# Nanobody substitutions against an EsaB/YukD family protein

The target, an EsaB/YukD family protein from unclassified Bacillota (possibly one domain of it): MNSEKILIEINVAGVNRSFDCIVPRTLPARLLCRGFLELVEQSMGIPFGSYRQALLMSERTGRILSPEQTLDDADIDSGDTLYLV

The starting nanobody: QVQLQESGGGTVQPGGSLKLSCSAAPEFFNNKYNFGWFRQAPGQEREFVAGILEGFFILYYADSVKGRFTISRDNAMNAVYLQMNSVKAEDTAVYYCAARRSRRLSSPADAYRYWGQGTQVTVSS

Predicted starting complex, target first:
Amino acid sequence: MNSEKILIEINVAGVNRSFDCIVPRTLPARLLCRGFLELVEQSMGIPFGSYRQALLMSERTGRILSPEQTLDDADIDSGDTLYLV
Amino acid sequence: QVQLQESGGGTVQPGGSLKLSCSAAPEFFNNKYNFGWFRQAPGQEREFVAGILEGFFILYYADSVKGRFTISRDNAMNAVYLQMNSVKAEDTAVYYCAARRSRRLSSPADAYRYWGQGTQVTVSS
């Protein structure tokens, strides 16, 4: 079954909070980061500007995603955890 | 003026299901608003449950409800839903619907949060 979206866990570094997220496979990491910053503001009340240089790191590989990489490009699988750092 | 209104609360047994609805004016369904569900139990701070990031097509859930709750919306019905399955006693709370303009589509000055009045959910045997 092909899916346009996958289920991943986002761990917000520094506050050690996690969210299950259903996200598009093809969204580049720079847009994912912007989305996750908005998620943090909406869910936790932390101001958007508090994370000016947010990056995504794969728990499984330990690698930081490049700004133009998609989850597919970074070989992120359903159920993987990404850290928002 | 009433901008968001929750409905569908009530009493449900542990392990049961309940579907909450949030009705809003049509202008909230123009692809410029994010939606969320929050809850507050007596003596607790209000906590995030589930949300929709419209500009990014992302759905997200607090860890405490993962695998059990589903957020959705229906633009034709001008409604956002929270399907609650496998409910636990810990899910007892007043549930609030909220909306906010997406930052992707608006300036910070326009980023208000709109809230409903809340609907009580009680999980009891």

The site spans a target helix, running from L31 to S43, and the strand residues S18 to P24, with K5 and E9 nearby. Numbering is sequential along each chain, not by an antibody scheme. All structures and outcomes here are computed, and none comes from an experiment. Each mutant is compared with the reference, the best design so far, which is initially the starting nanobody.

## L59E

Binder L59, in CDR2, pairs its backbone with target I22 and rests against that residue. Is the L59E mutant a stronger binder than the reference, or a weaker one?

A much weaker one, by prediction, with no reliable placement on the target. Glutamate can make the same backbone bond, so the likely trouble is a negative charge beside the nonpolar I22.

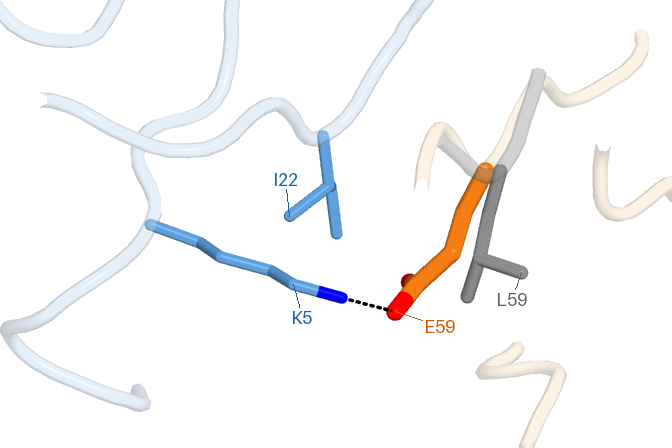
L59E near target K5 and I22, with the old side chain gray, the new one orange and target residues blue. Dashes in these pictures mark polar contacts in a single prediction; the discussion ignores those that don't recur across predictions.

## F56M

Binder F56, in CDR2, lies against target L27, L31, R34 and G35. Could F56M weaken the interaction?

Yes, it is predicted to weaken it greatly, and the complex becomes uncertain. Methionine is also hydrophobic, but a flexible chain probably cannot replace a flat ring on the helix surface.

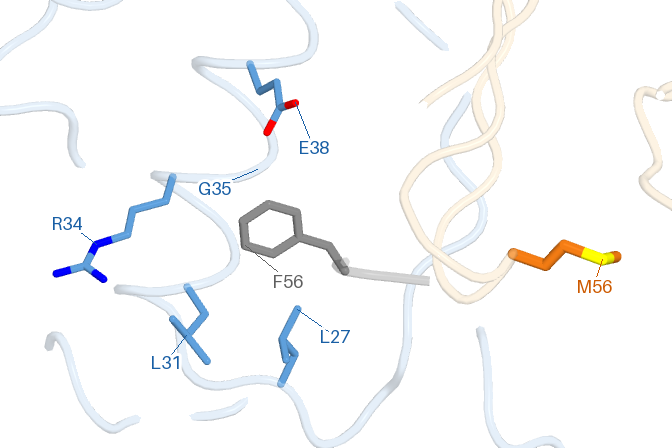
F56M, laid onto the earlier design's pose, with target L27, L31, R34, G35 and E38.

## F57Y

Binder F57, in CDR2, hydrogen-bonds to target K5 through its backbone. Does F57Y leave binding better or worse?

Worse, in the model. The K5 bond survives, but binder R100 loses its salt bridge to target E41. The added hydroxyl gains no contact, and why the salt bridge goes is unclear.

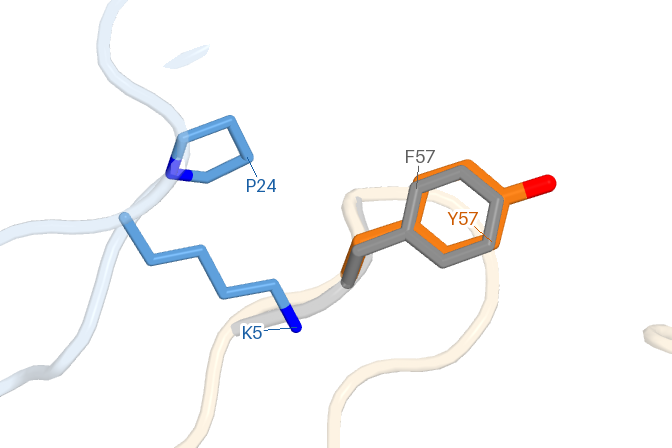
F57Y with target K5 and P24.

## R103E

Binder R103, in CDR3, leans on target E38, hydrogen-bonds to it through the backbone and forms a salt bridge with E41. In which direction does R103E push binding?

Steeply downward, the prediction says, leaving no dependable binding geometry. Reversing the charge presumably turns attraction to these glutamates into repulsion.

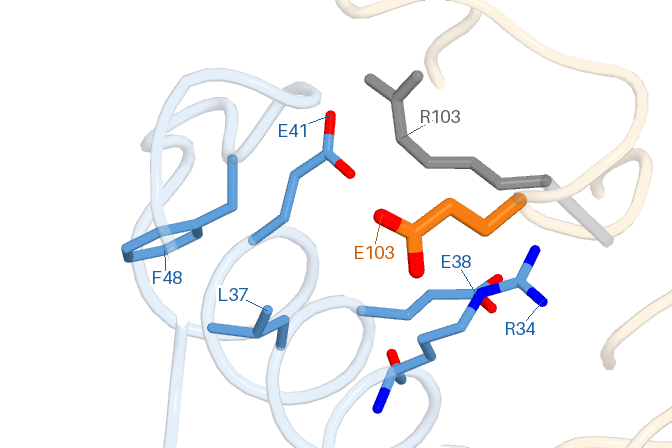
R103E with target R34, L37, E38, E41 and F48.

## I58W

Binder I58, in CDR2, sits against target V23. Is I58W good or bad for binding?

Very bad, as computed, and the nanobody finds no convincing position. Tryptophan is probably too bulky for a hydrophobic spot between the target's strand and helix.

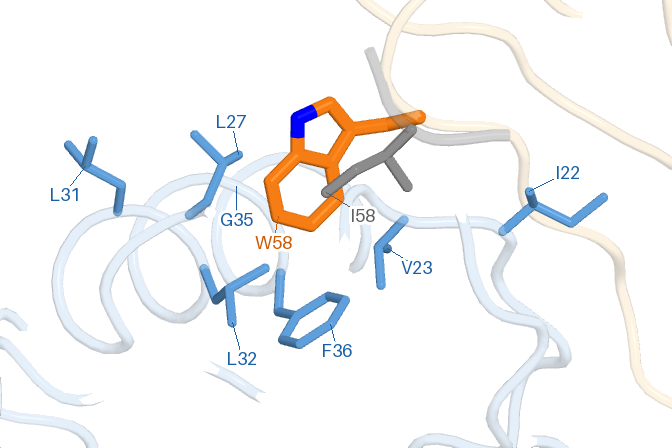
I58W with target I22, V23, L27, L31, L32, G35 and F36.

## N34R

Binder N34, in CDR1, hydrogen-bonds to target E38 and Q42 and also nestles against Q42. What is the effect of N34R on binding?

Strongly negative, by prediction, with no trustworthy complex. Arginine might seem a natural partner for E38, but it is probably too long for the space asparagine occupies.

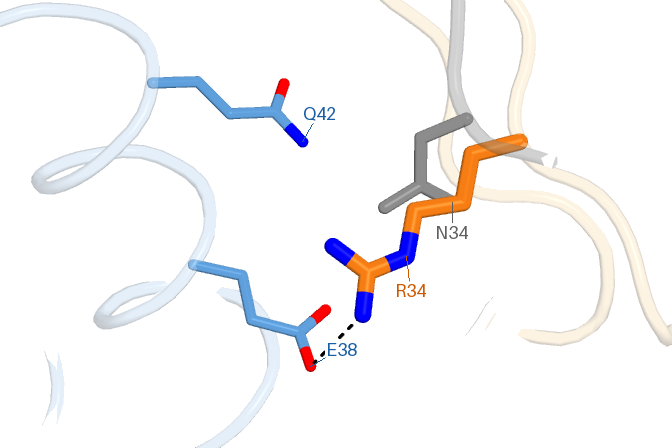
N34R with target E38 and Q42.

## I58T

I58T puts a smaller, polar residue where the binder's isoleucine meets target V23. Does this make a stronger binder or a weaker one?

A far weaker one is predicted, and its placement is unresolved. Threonine keeps the branched shape but brings a hydroxyl and less nonpolar surface. Together with I58W, this suggests that both size and hydrophobicity matter here.

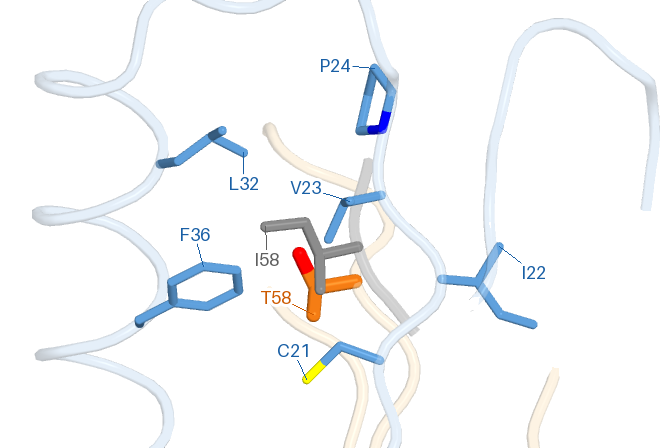
I58T with target C21, I22, V23, P24, L32 and F36.

## F56S

F56S removes the binder ring that covers target L27, L31, R34 and G35. Could that weaken the interaction?

Yes, severely, according to the model, which no longer settles on a binding mode. A small, polar serine likely leaves this patch uncovered.

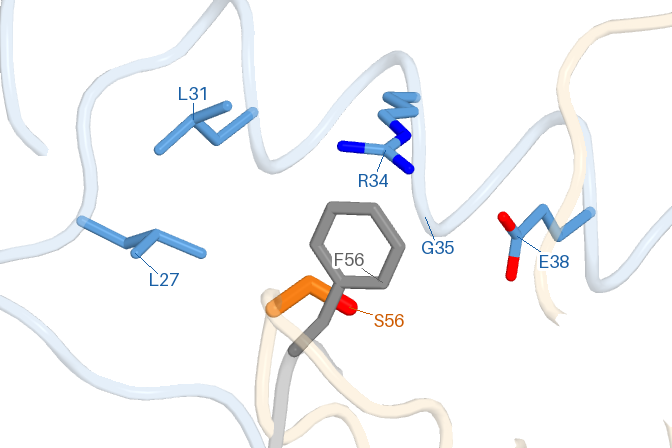
F56S with target L27, L31, R34, G35 and E38.

## Y60T

Binder Y60, in CDR2, touches target F19 and C21 on the strand and L39 on the helix. Is binding better or worse with Y60T?

Far worse, as modelled, and the arrangement of the two proteins is in doubt. Threonine is probably too short to span strand and helix as the ring does.

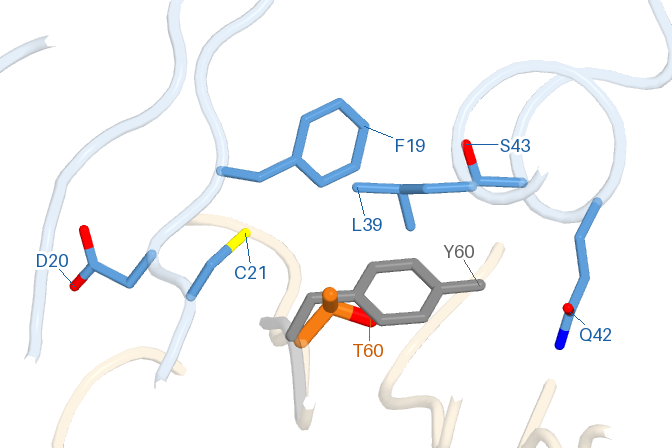
Y60T with target F19, D20, C21, L39, Q42 and S43.

## R100E

Binder R100, in CDR3, lies along target E41 and Q42 and forms a salt bridge with E41. Which way does R100E move binding?

Sharply downward, by prediction, with no credible docking. As with R103E, placing an acid beside E41 likely swaps a salt bridge for repulsion.

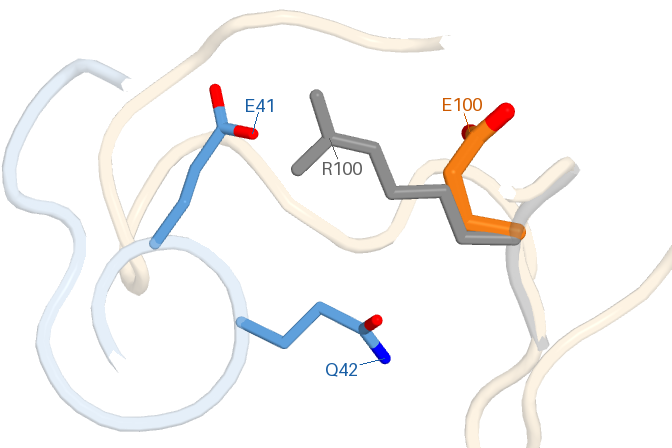
R100E, laid onto the earlier design's pose, with target E41 and Q42.

## N34D

N34D keeps the size of the binder residue that hydrogen-bonds to target E38 and Q42, but makes it acidic. Is that good or bad for binding?

It is predicted to be very bad, and no reliable complex emerges. Aspartate lacks asparagine's hydrogen-bond donor and would repel E38. With N34R, this points to a need for a compact, neutral, polar residue.

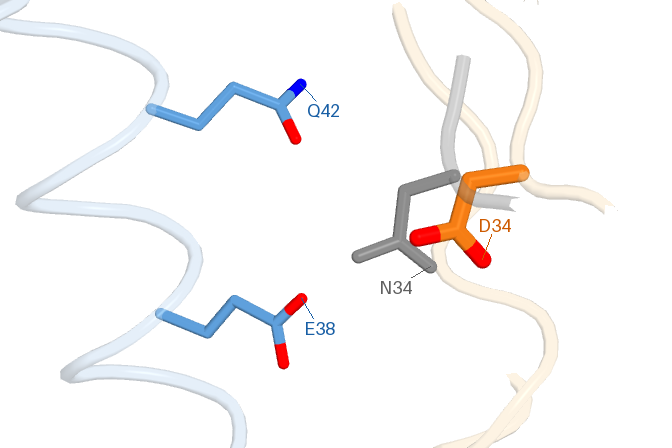
N34D with target E38 and Q42.

## F57V

F57V places a branched side chain on the binder residue whose backbone bonds to target K5. What is its effect on binding?

Negative, by prediction, and the nanobody's position becomes uncertain. Branching next to the backbone may hinder the shape this loop needs, though the contacts cannot confirm that.

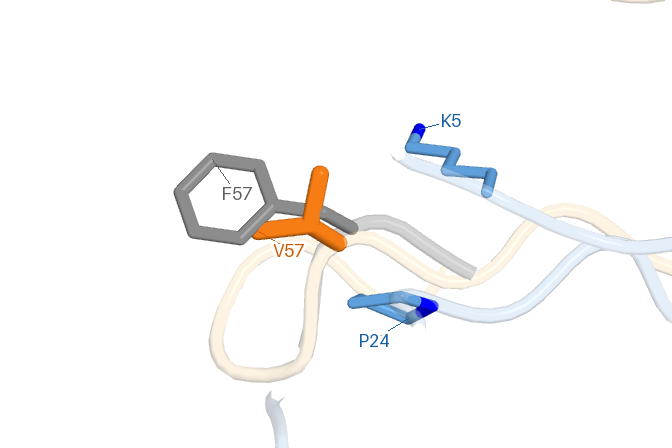
F57V with target K5 and P24.

## G55Y

Binder G55, in CDR2, has no lasting contact with the target. Is the G55Y mutant a stronger binder than the reference, or a weaker one?

A stronger one, as predicted, and it becomes the reference. The tyrosine makes no consistent target contact either, so the contacts leave the gain unexplained. An effect on the loop's shape is one possibility.

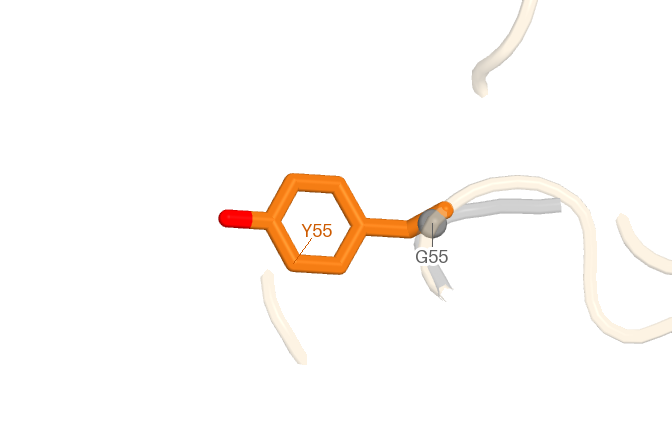
G55Y, with no target residue close enough to be drawn.

## L105F

Binder L105, in CDR3, does not regularly touch the target. Could adding L105F weaken the interaction?

That is unlikely, as it is predicted to strengthen it, and G55Y+L105F becomes the reference. F105 also stays off the target, but binder R100 now rests on target E41, a contact absent with G55Y alone. The ring may help indirectly by positioning CDR3.

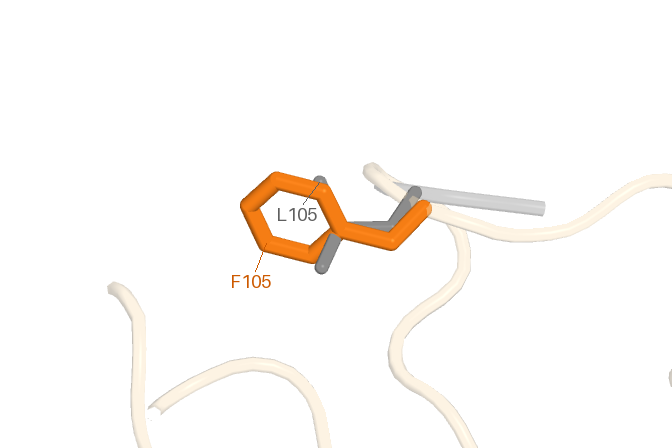
L105F, with no target residue near enough to show.

## F57G

F57G removes the side chain from the binder residue bonded to target K5. Does it leave binding better or worse than the reference?

Better, in the model, so G55Y+L105F+F57G is carried forward. The backbone bond to K5 remains. Binder N34 now sits against target Q42, I58 reaches F36, and Y60 hydrogen-bonds to Q42. Tyrosine and valine both fared worse than phenylalanine, albeit in the starting design, so glycine's backbone freedom may be what lets the loop settle more closely.

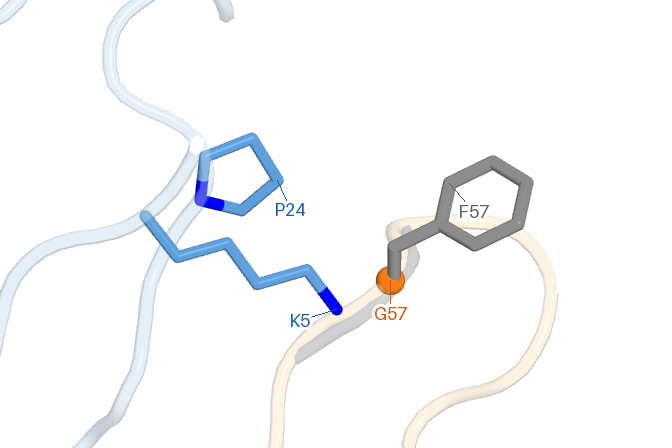
F57G with target K5 and P24.

## L59W

Binder L59 still pairs with the backbone of target I22 and rests on that residue. In which direction does L59W push binding?

Nowhere much: predicted binding stays about level, and the reference stands. Tryptophan keeps both interactions with I22, while binder N34 no longer leans on target Q42. There appears to be room here for a large, uncharged side chain.

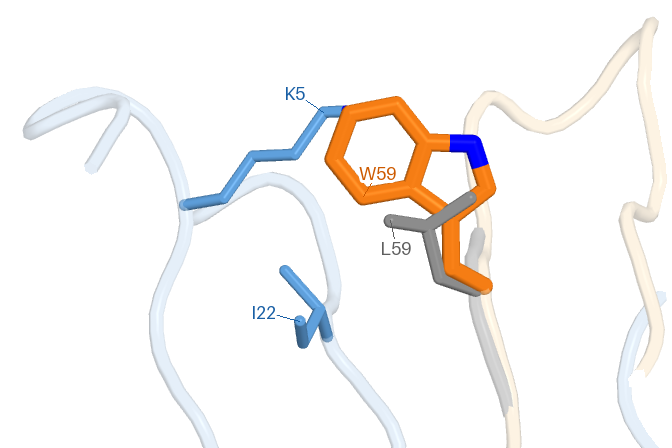
L59W with target K5 and I22.

## L59Y

L59Y puts a tyrosine in place of the binder leucine beside target I22. Is it good or bad for binding?

Neither, as computed, and leucine stays. The backbone pairing persists, though the ring does not lie against I22. Binder F35 gains a backbone hydrogen bond to target Q42, and N34 loses its close fit there. Across the substitutions at 59, backbone pairing and avoiding a negative charge seem to matter more than side-chain shape.

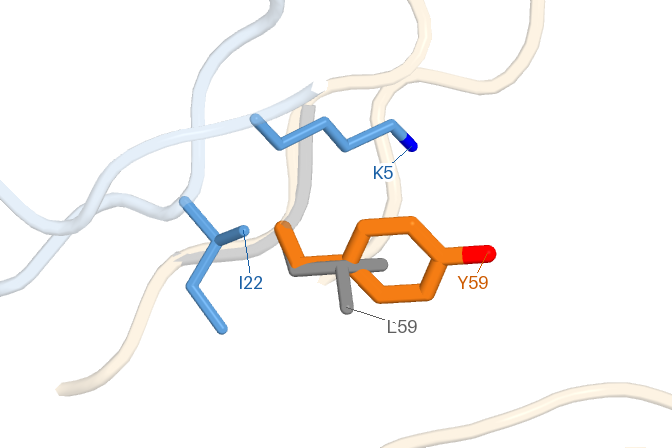
L59Y with target K5 and I22.

## F56M in the G55Y+L105F+F57G background

In this reference, binder F56 covers target L31, R34 and G35. What effect does F56M have on binding here?

A negative one, by prediction, though milder than in the starting design. Methionine touches L27, L31 and G35 but misses R34, and binder I58 loses target F36. The improved background may hold the complex together without making up for the ring.

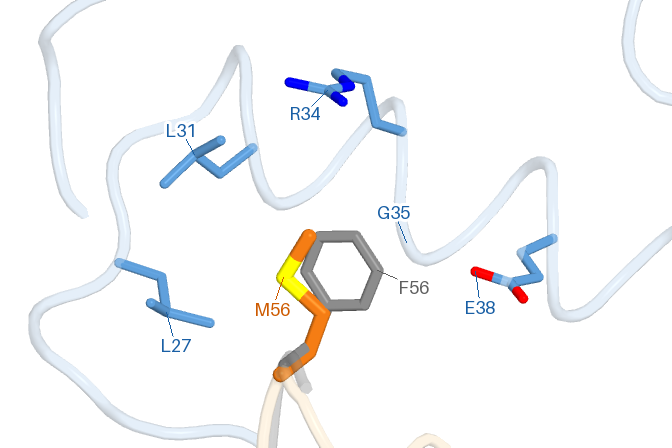
F56M with target L27, L31, R34, G35 and E38.

## F56I

F56I sets a branched hydrophobic residue where the binder's ring meets target L31, R34 and G35. Is the mutant a stronger binder or a weaker one?

A weaker one, the model suggests. Isoleucine reaches only L27 and G35. Binder N34 no longer rests on target Q42, and binder S102 loses a hydrogen bond to E38. As with methionine, hydrophobicity alone seems insufficient without the ring's broad face.

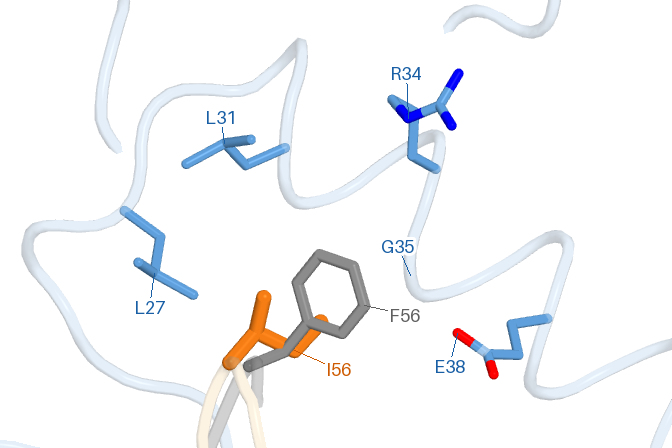
F56I with target L27, L31, R34, G35 and E38.

## What does this target want from a binder?

The best design is G55Y+L105F+F57G, predicted to bind far better than the start and modelled with a confident interface: QVQLQESGGGTVQPGGSLKLSCSAAPEFFNNKYNFGWFRQAPGQEREFVAGILEYFGILYYADSVKGRFTISRDNAMNAVYLQMNSVKAEDTAVYYCAARRSRRFSSPADAYRYWGQGTQVTVSS

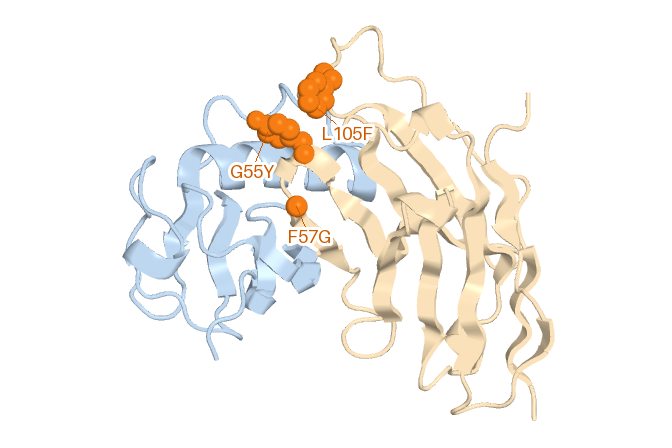
The final complex, with the target pale blue, the binder pale orange and the side chains that differ from the start as orange spheres.

The predictions favor a CDR2 that fits both the target's strand and its helix. Binder position 56 prefers an aromatic ring over target L31, R34 and G35. Position 58 suits a medium hydrophobic residue against V23 and F36, and position 60 a tyrosine spanning F19, C21 and L39. The backbones of binder 59 and 61 pair with target I22 and D20, with leucine, tryptophan or tyrosine acceptable at 59.

Along the helix's polar stretch, the predictions favor binder R100 and R103 for salt bridges to target E41, and the small, neutral N34 beside E38 and Q42. They also favor glycine at binder 57, where the contact is through the backbone, and Y55 and F105, which seem to act indirectly.

The changes to avoid, on these predictions, are acids at binder 34, 59, 100 and 103, oversized residues at 34 and 58, threonine at 58, tyrosine or valine at 57, and loss of the ring at 56 or 60.